The starting design is a nanobody set against a helical surface of Avd, a diversity-generating retroelement protein from Betaproteobacteria.

Target sequence: MNRPQGRGATALEKHYAFLLWLLPTLEQFPRGQKFLLGDRMQTAALLTMEALVEATYSRRPDAILNRANLDLEKLRVLCRLAHDLRHLDHRRYEFAARALDETGRLVGGWRKALQARTGDADGPE

Starting nanobody: QVQLQESGGGLVQAGGSLRLSCAASGSISSFNLLTWYRQAPGKQREWVATMIGDEDIFYASSVEGRFTLSRDNAKNTVYLQMNSLKPEDTAVYYCNLHQKFRLYWGQGTQVTVSS

Folding the sequences together gives this model.
């Protein structure tokens, strides 16, 4: 069983760390929003993590990584909504935005690394 | 492979200050999360503050403005400066380190704030 190397391993680790920050942060939401907006944010974040893990063990990880990118985008929009509703302050929103952008870049690099390995095998010269 | 040791707890009057230390030994990653939790008798463990890497620091609303995290990378030590202490801050304080999908816990240090 192959664990991801480089960008994939880093993507998993960074997103796991983000969850460790996100879950206590969501507990600070007002009770009504905790079970509505907070639940949706938690779901998108966990689905992203599950997709990153699944991609590690898949023979066809590209489709799974596309789903992870979609869940990351949903999470970005939900974080903006939480900020606009005053449930995330500016510092927390800026951190979340940076963290999600970094995870997205790592997922993109993961996909490119997989494609480059295939291209190298096919191409003379 | 990572060991954490808290120190700096004790008994202090309300309004006083304490500085807790969390010293880490072993192989420490350049990217990690260090979190302080506290647990008062009969209560659930409560998140206090988190440092992510070297730059991003967040506090629970109950301690923001009174507690400050800082790090000495040469000593692999994170400090929690606790000012304007209240009896409600009485608890065992634990540090927790996350790196490379592993969580490490210290043994805790007692902080007692008397009226």
């Amino acid at each position: 069983m192959n664990r991801p190397q480089g960008r994939g391993a880093t993507a998993l680790e960074k997103h796991y760390a983000f969850l460790l920050w996100l879950l206590p942060t969501l507990e600070q939401f007002p009770r009504g929003q905790k079970f509505l907006l907070g639940d949706r944010m938690q779901t998108a974040a966990l689905l992203t993590m599950e997709a990153l893990v699944e991609a590690t063990y898949s023979r066809r990880p590209d489709a799974i990584l596309n789903r992870a990118n979609l869940d990351l985008e949903k999470l970005r929009v939900l974080c903006r909504l939480a900020h606009d509703l005053r449930h995330l302050d500016h510092r927390r929103y800026e951190f979340a935005a940076r963290a999600l952008d970094e995870t997205g870049r790592l997922v993109g690099g993961w996909r490119k690394a997989l494609q480059a390995r295939t291209g190298d095998a096919d191409g003379p010269e | 492979q990572v060991q954490l040791q808290e120190s700096g707890g004790g008994l202090v009057q309300a309004g006083g200050s304490l500085r807790l230390s969390c010293a880490a030994s072993g192989s420490i990653s350049s990217f990690n999360l260090l979190t302080w939790y506290r647990q008062a008798p009969g209560k659930q463990r409560e998140w206090v503050a988190t440092m992510i890497g070297d730059e991003d620091i967040f506090y629970a609303s109950s301690v923001e403005g009174r507690f400050t995290l800082s790090r000495d990378n040469a000593k692999n030590t994170v400090y929690l400066q606790m000012n304007s202490l209240k009896p409600e801050d009485t608890a065992v304080y634990y540090c927790n380190l996350h790196q490379k999908f592993r969580l490490y816990w210290g043994q805790g240090t007692q902080v007692t704030v008397s009226s």

Residues are numbered sequentially along each chain, not by an antibody scheme. All structures and outcomes here are computed, and none has been measured in a laboratory.

In the nanobody's CDR1, F31 lies against target K14 and A17, and L33 against A17. In CDR2, I52, D56 and F58 gather around target F95, with I52 and F58 also meeting W21. In CDR3, H98 and F101 both rest on target Y16, while framework W47 covers target P24 and Q28. Each trial changes the nanobody and is compared with the reference, the best design so far.

Trial 1, L33V, is predicted to weaken binding. Leucine touches target A17, and the shorter valine may reach that small side chain less well. The variant has no reliable pose in which to check this.

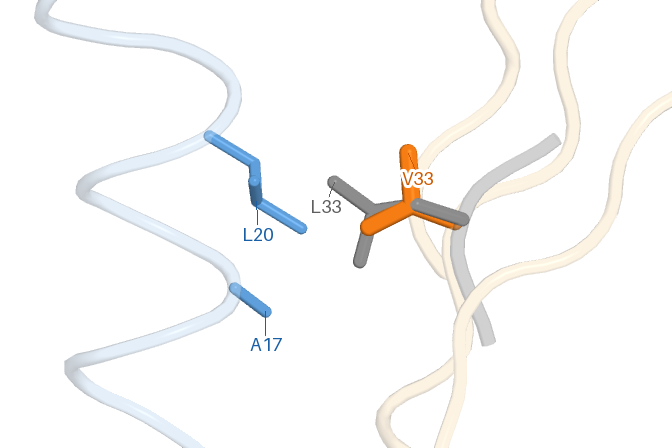
L33V beside target A17 and L20, with the old side chain gray, the new one orange and target residues blue. Dashes in these pictures mark polar contacts in a single prediction; the text counts only contacts that most of the models share.

Trial 2 makes D56E, and computed binding drops sharply. Aspartate lies on target F95 and forms a salt bridge with R98. Glutamate keeps the charge, yet the nanobody's placement becomes uncertain, suggesting that the extra length fits poorly.

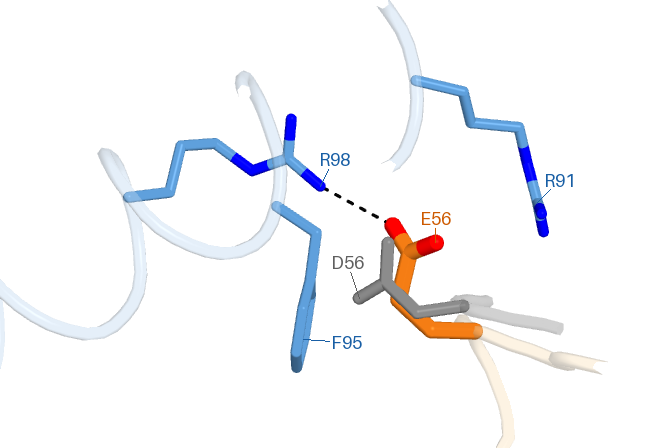
D56E with target R91, F95 and R98.

With F58I in trial 3, predicted affinity decreases greatly. The phenylalanine ring nestles among target W21, R91, R92 and F95. Isoleucine yields no dependable pose, perhaps because it lacks a flat face to offer these aromatic and arginine side chains.

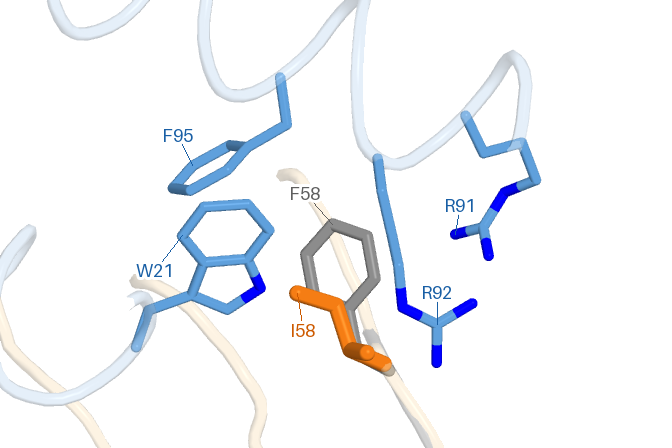
F58I laid onto the reference pose, among target W21, R91, R92 and F95.

Trial 4, F58T/Y59A, is expected to reduce affinity severely. Threonine removes the same ring, while alanine trims a residue that has a backbone hydrogen bond to target R92. No clear pose emerges, and the two effects cannot be separated.

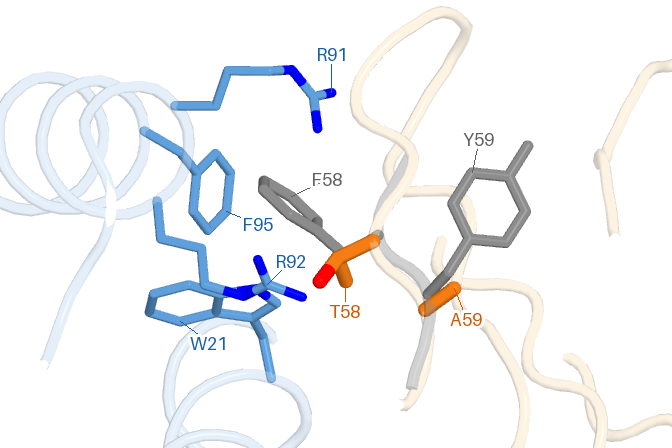
F58T/Y59A laid onto the reference pose, with target W21, R91, R92 and F95.

Trial 5 combines L33R/F58P and is predicted to bind far more weakly. A long, charged side chain replaces the leucine by target A17, and proline removes the aromatic ring beside W21 while restricting the backbone. Either could explain why the complex is no longer well defined.

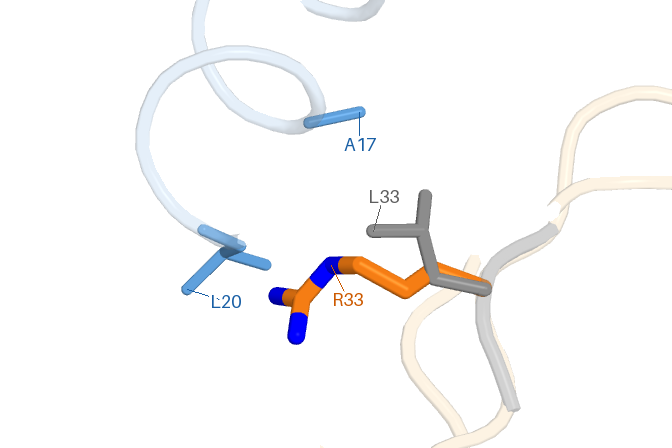
L33R laid onto the reference pose, near target A17 and L20.

In trial 6, I52L, computed binding goes down steeply. Isoleucine fits against target W21 and F95, whereas the leucine variant cannot be placed reliably. The two are equal in size and similarly hydrophobic, so the position of the branch probably matters.

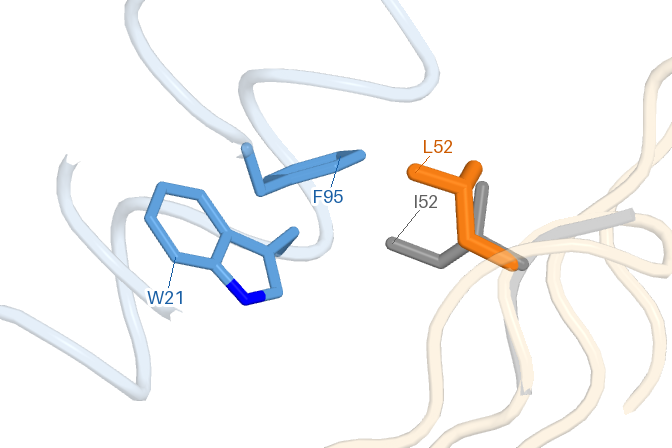
I52L laid onto the reference pose, beside target W21 and F95.

Trial 7, I57P, is predicted to strengthen binding greatly. Position 57 keeps its backbone hydrogen bond to target R91, but its neighbours rearrange. Nanobody E55 takes over from D56 both the contact with target F95 and the salt bridge to R98, and I52 gains contact with target A17. Proline limits backbone rotation and may hold CDR2 in a shape that suits this surface. The variant becomes the reference.

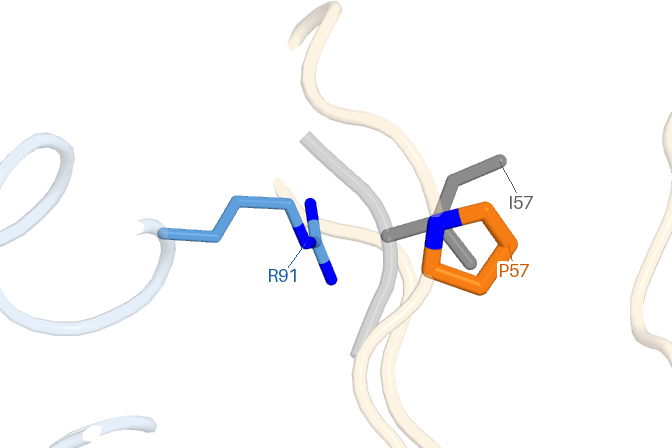
I57P beside target R91.

Trial 8 adds L33V/F58Y, and predicted affinity falls sharply. In the new reference, L33 touches target A17 and L20, and F58 retains its partners. Valine shortens the first side chain and tyrosine adds a hydroxyl that may crowd the second site, but without a trustworthy pose neither can be singled out.

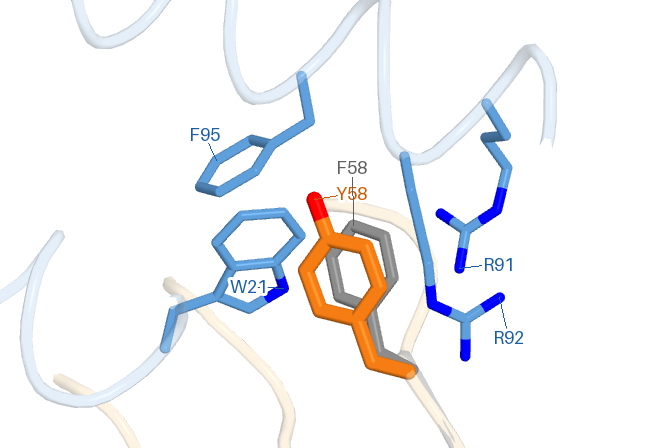
F58Y laid onto the reference pose, among target W21, R91, R92 and F95.

E55D, in trial 9, is expected to reduce affinity greatly. Glutamate now lies along target F95 and pairs with R98. Aspartate, one carbon shorter, may be unable to do both, and the variant has no settled pose.

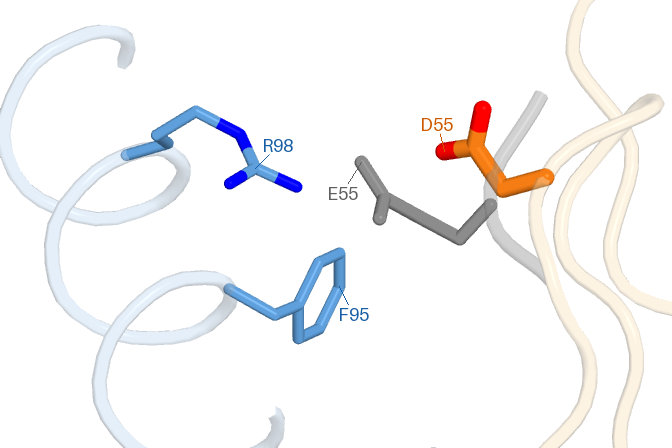
E55D laid onto the reference pose, with target F95 and R98.

Trial 10, D56Y/K100N, is predicted to bind much more weakly. The original residues make backbone hydrogen bonds to target R91 and E13, respectively. Such bonds need not depend on the side chain, so the contacts do not explain why this variant loses a reliable pose.

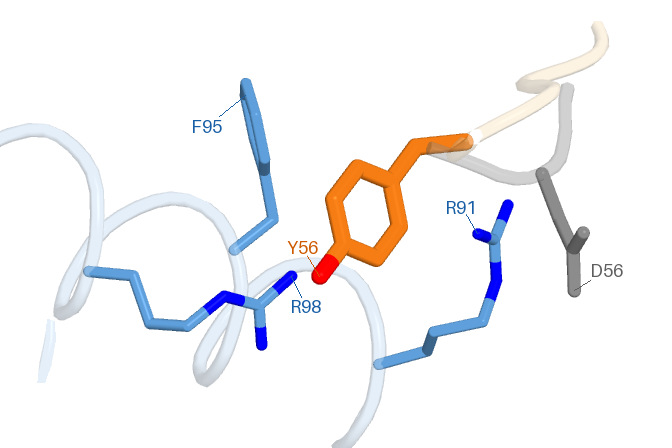
D56Y laid onto the reference pose, near target R91, F95 and R98.

Trial 11 makes F101W, and computed binding goes down. Tryptophan keeps phenylalanine's contacts with target L12, E13 and Y16 and also reaches M49. The contacts give no reason for the decline, but they show that touching more of the target need not help.

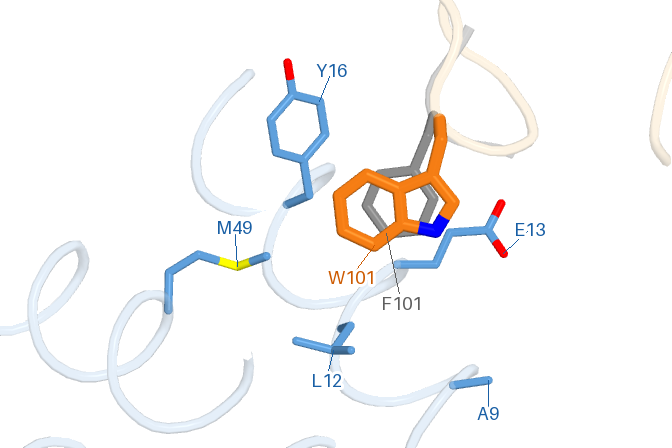
F101W with target A9, L12, E13, Y16 and M49.

With L33V/H98F in trial 12, predicted affinity increases. Valine keeps target A17 but gives up L20, while phenylalanine retains histidine's contacts with Y16 and L20 and adds E13 and A17. A larger, less polar ring plausibly covers this helix better, and valine may leave it room. L33V alone was unfavorable in the starting design, but H98F is not tested alone, so the gain belongs to the pair. Both changes join I57P in the reference.

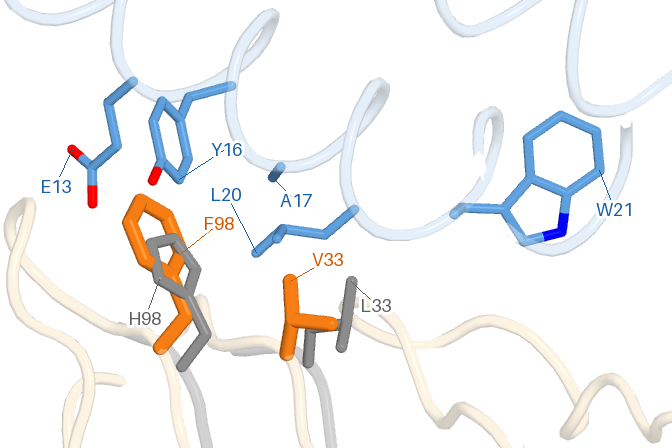
L33V/H98F with target E13, Y16, A17, L20 and W21.

Trial 13, L103Y, is predicted to weaken binding. This CDR3 leucine only grazes target Y16 and L20, whereas tyrosine hydrogen-bonds to Y16 and presses against L20. Nanobody F31 and V33 gain contacts too, but F98 loses target E13 and A17, and W47 loses Q28. Those losses may outweigh the gains.

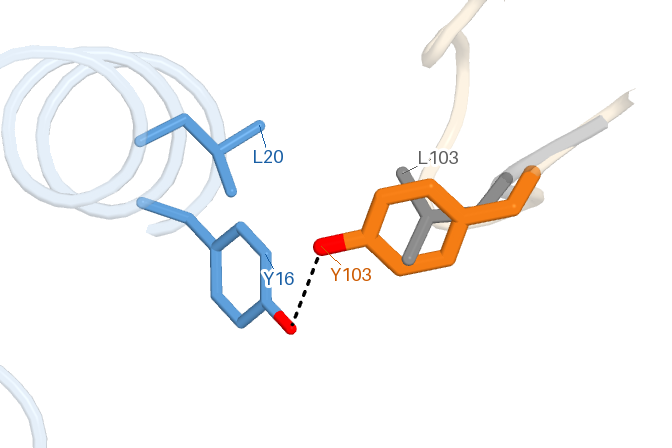
L103Y beside target Y16 and L20.

In trial 14, F58E, computed binding falls steeply. A negative charge might seem to suit target R91 and R92, but no convincing pose remains. Charge apparently cannot replace a ring that also lies against W21 and F95.

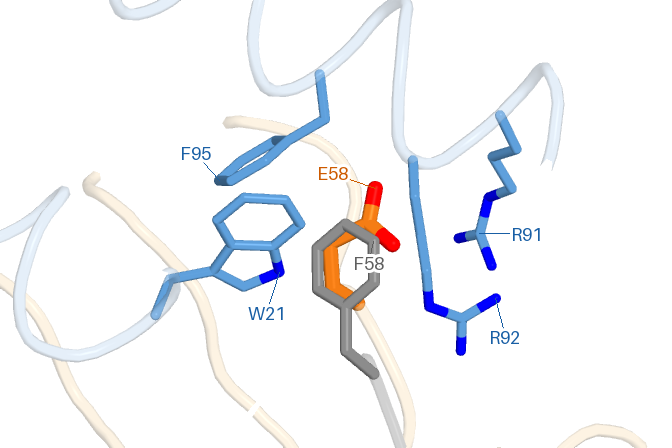
F58E among target W21, R91, R92 and F95.

Trial 15, K100P, is expected to reduce affinity greatly. Proline still touches target E13, but the backbone hydrogen bond disappears, possibly because proline has no amide hydrogen to donate. Although nanobody V33 gains target L20, F31 comes away from K14 and A17, and F98 from E13.

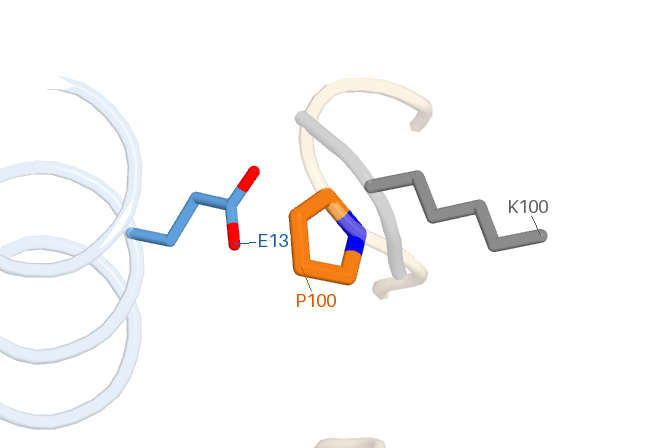
K100P beside target E13.

Trial 16, D56L, leaves predicted affinity about the same, and the change is not kept. Leucine preserves the backbone hydrogen bond to target R91. The contrast with D56E probably reflects the rearranged loop: since I57P, nanobody E55 has supplied the salt bridge, so less depends on side chain 56.

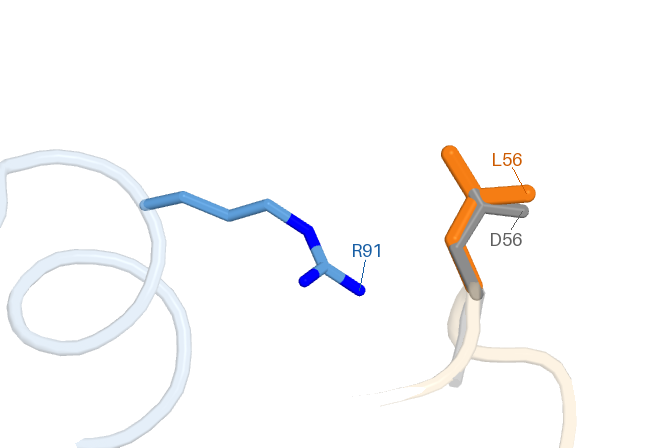
D56L beside target R91.

Trial 17 makes F98G, which is predicted to bind far more weakly. Glycine removes the ring that covers target E13, Y16, A17 and L20, and the pose becomes uncertain. Lost packing and a more flexible CDR3 may both contribute.

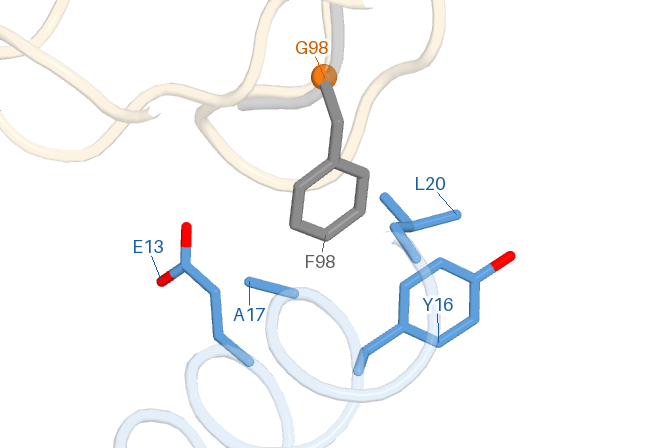
F98G laid onto the reference pose, with target E13, Y16, A17 and L20.

The best design is therefore that of trial 12, carrying L33V/I57P/H98F. It is predicted to bind much more tightly than the starting nanobody, and its interface is modelled with confidence.

Final nanobody: QVQLQESGGGLVQAGGSLRLSCAASGSISSFNVLTWYRQAPGKQREWVATMIGDEDPFYASSVEGRFTLSRDNAKNTVYLQMNSLKPEDTAVYYCNLFQKFRLYWGQGTQVTVSS

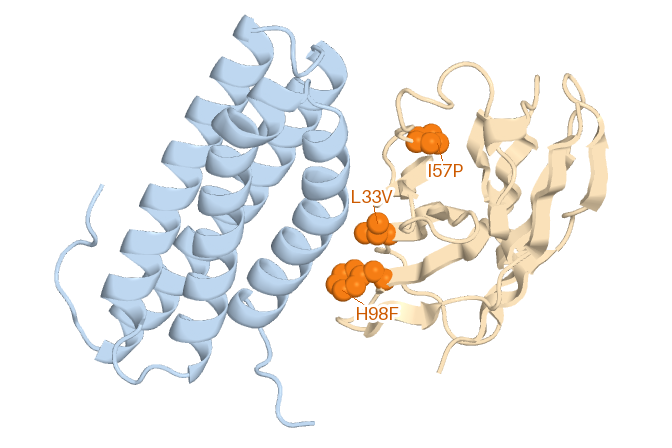
The whole final complex, with the target pale blue, the nanobody pale orange and the side chains of L33V/I57P/H98F as orange spheres.

Against Avd, the predictions favor hydrophobic side chains closely fitted to two patches. Around target W21, R91, R92 and F95, they favor phenylalanine at nanobody position 58, with isoleucine at 52 bridging target A17 and F95 in the final design. Proline at 57 appears to shape this loop, and glutamate at 55 has the reach to pair with target R98. Along the target helix from L12 to L20, they favor phenylalanine at nanobody position 101 and phenylalanine at 98 together with valine at 33. Nanobody F31, W47 and S61, the last hydrogen-bonded to target Q28, complete the interface, though no alternatives to them are tested.

The predictions also favor preserving the backbone hydrogen bonds at nanobody positions 56, 57, 59 and 100. They argue against removing the rings at 58 or 98, shifting the branch at 52, shortening E55, placing proline at 100, or putting bulkier aromatics at 101 and 103. Even a conservative change can be costly here, and a new contact must be weighed against those it displaces.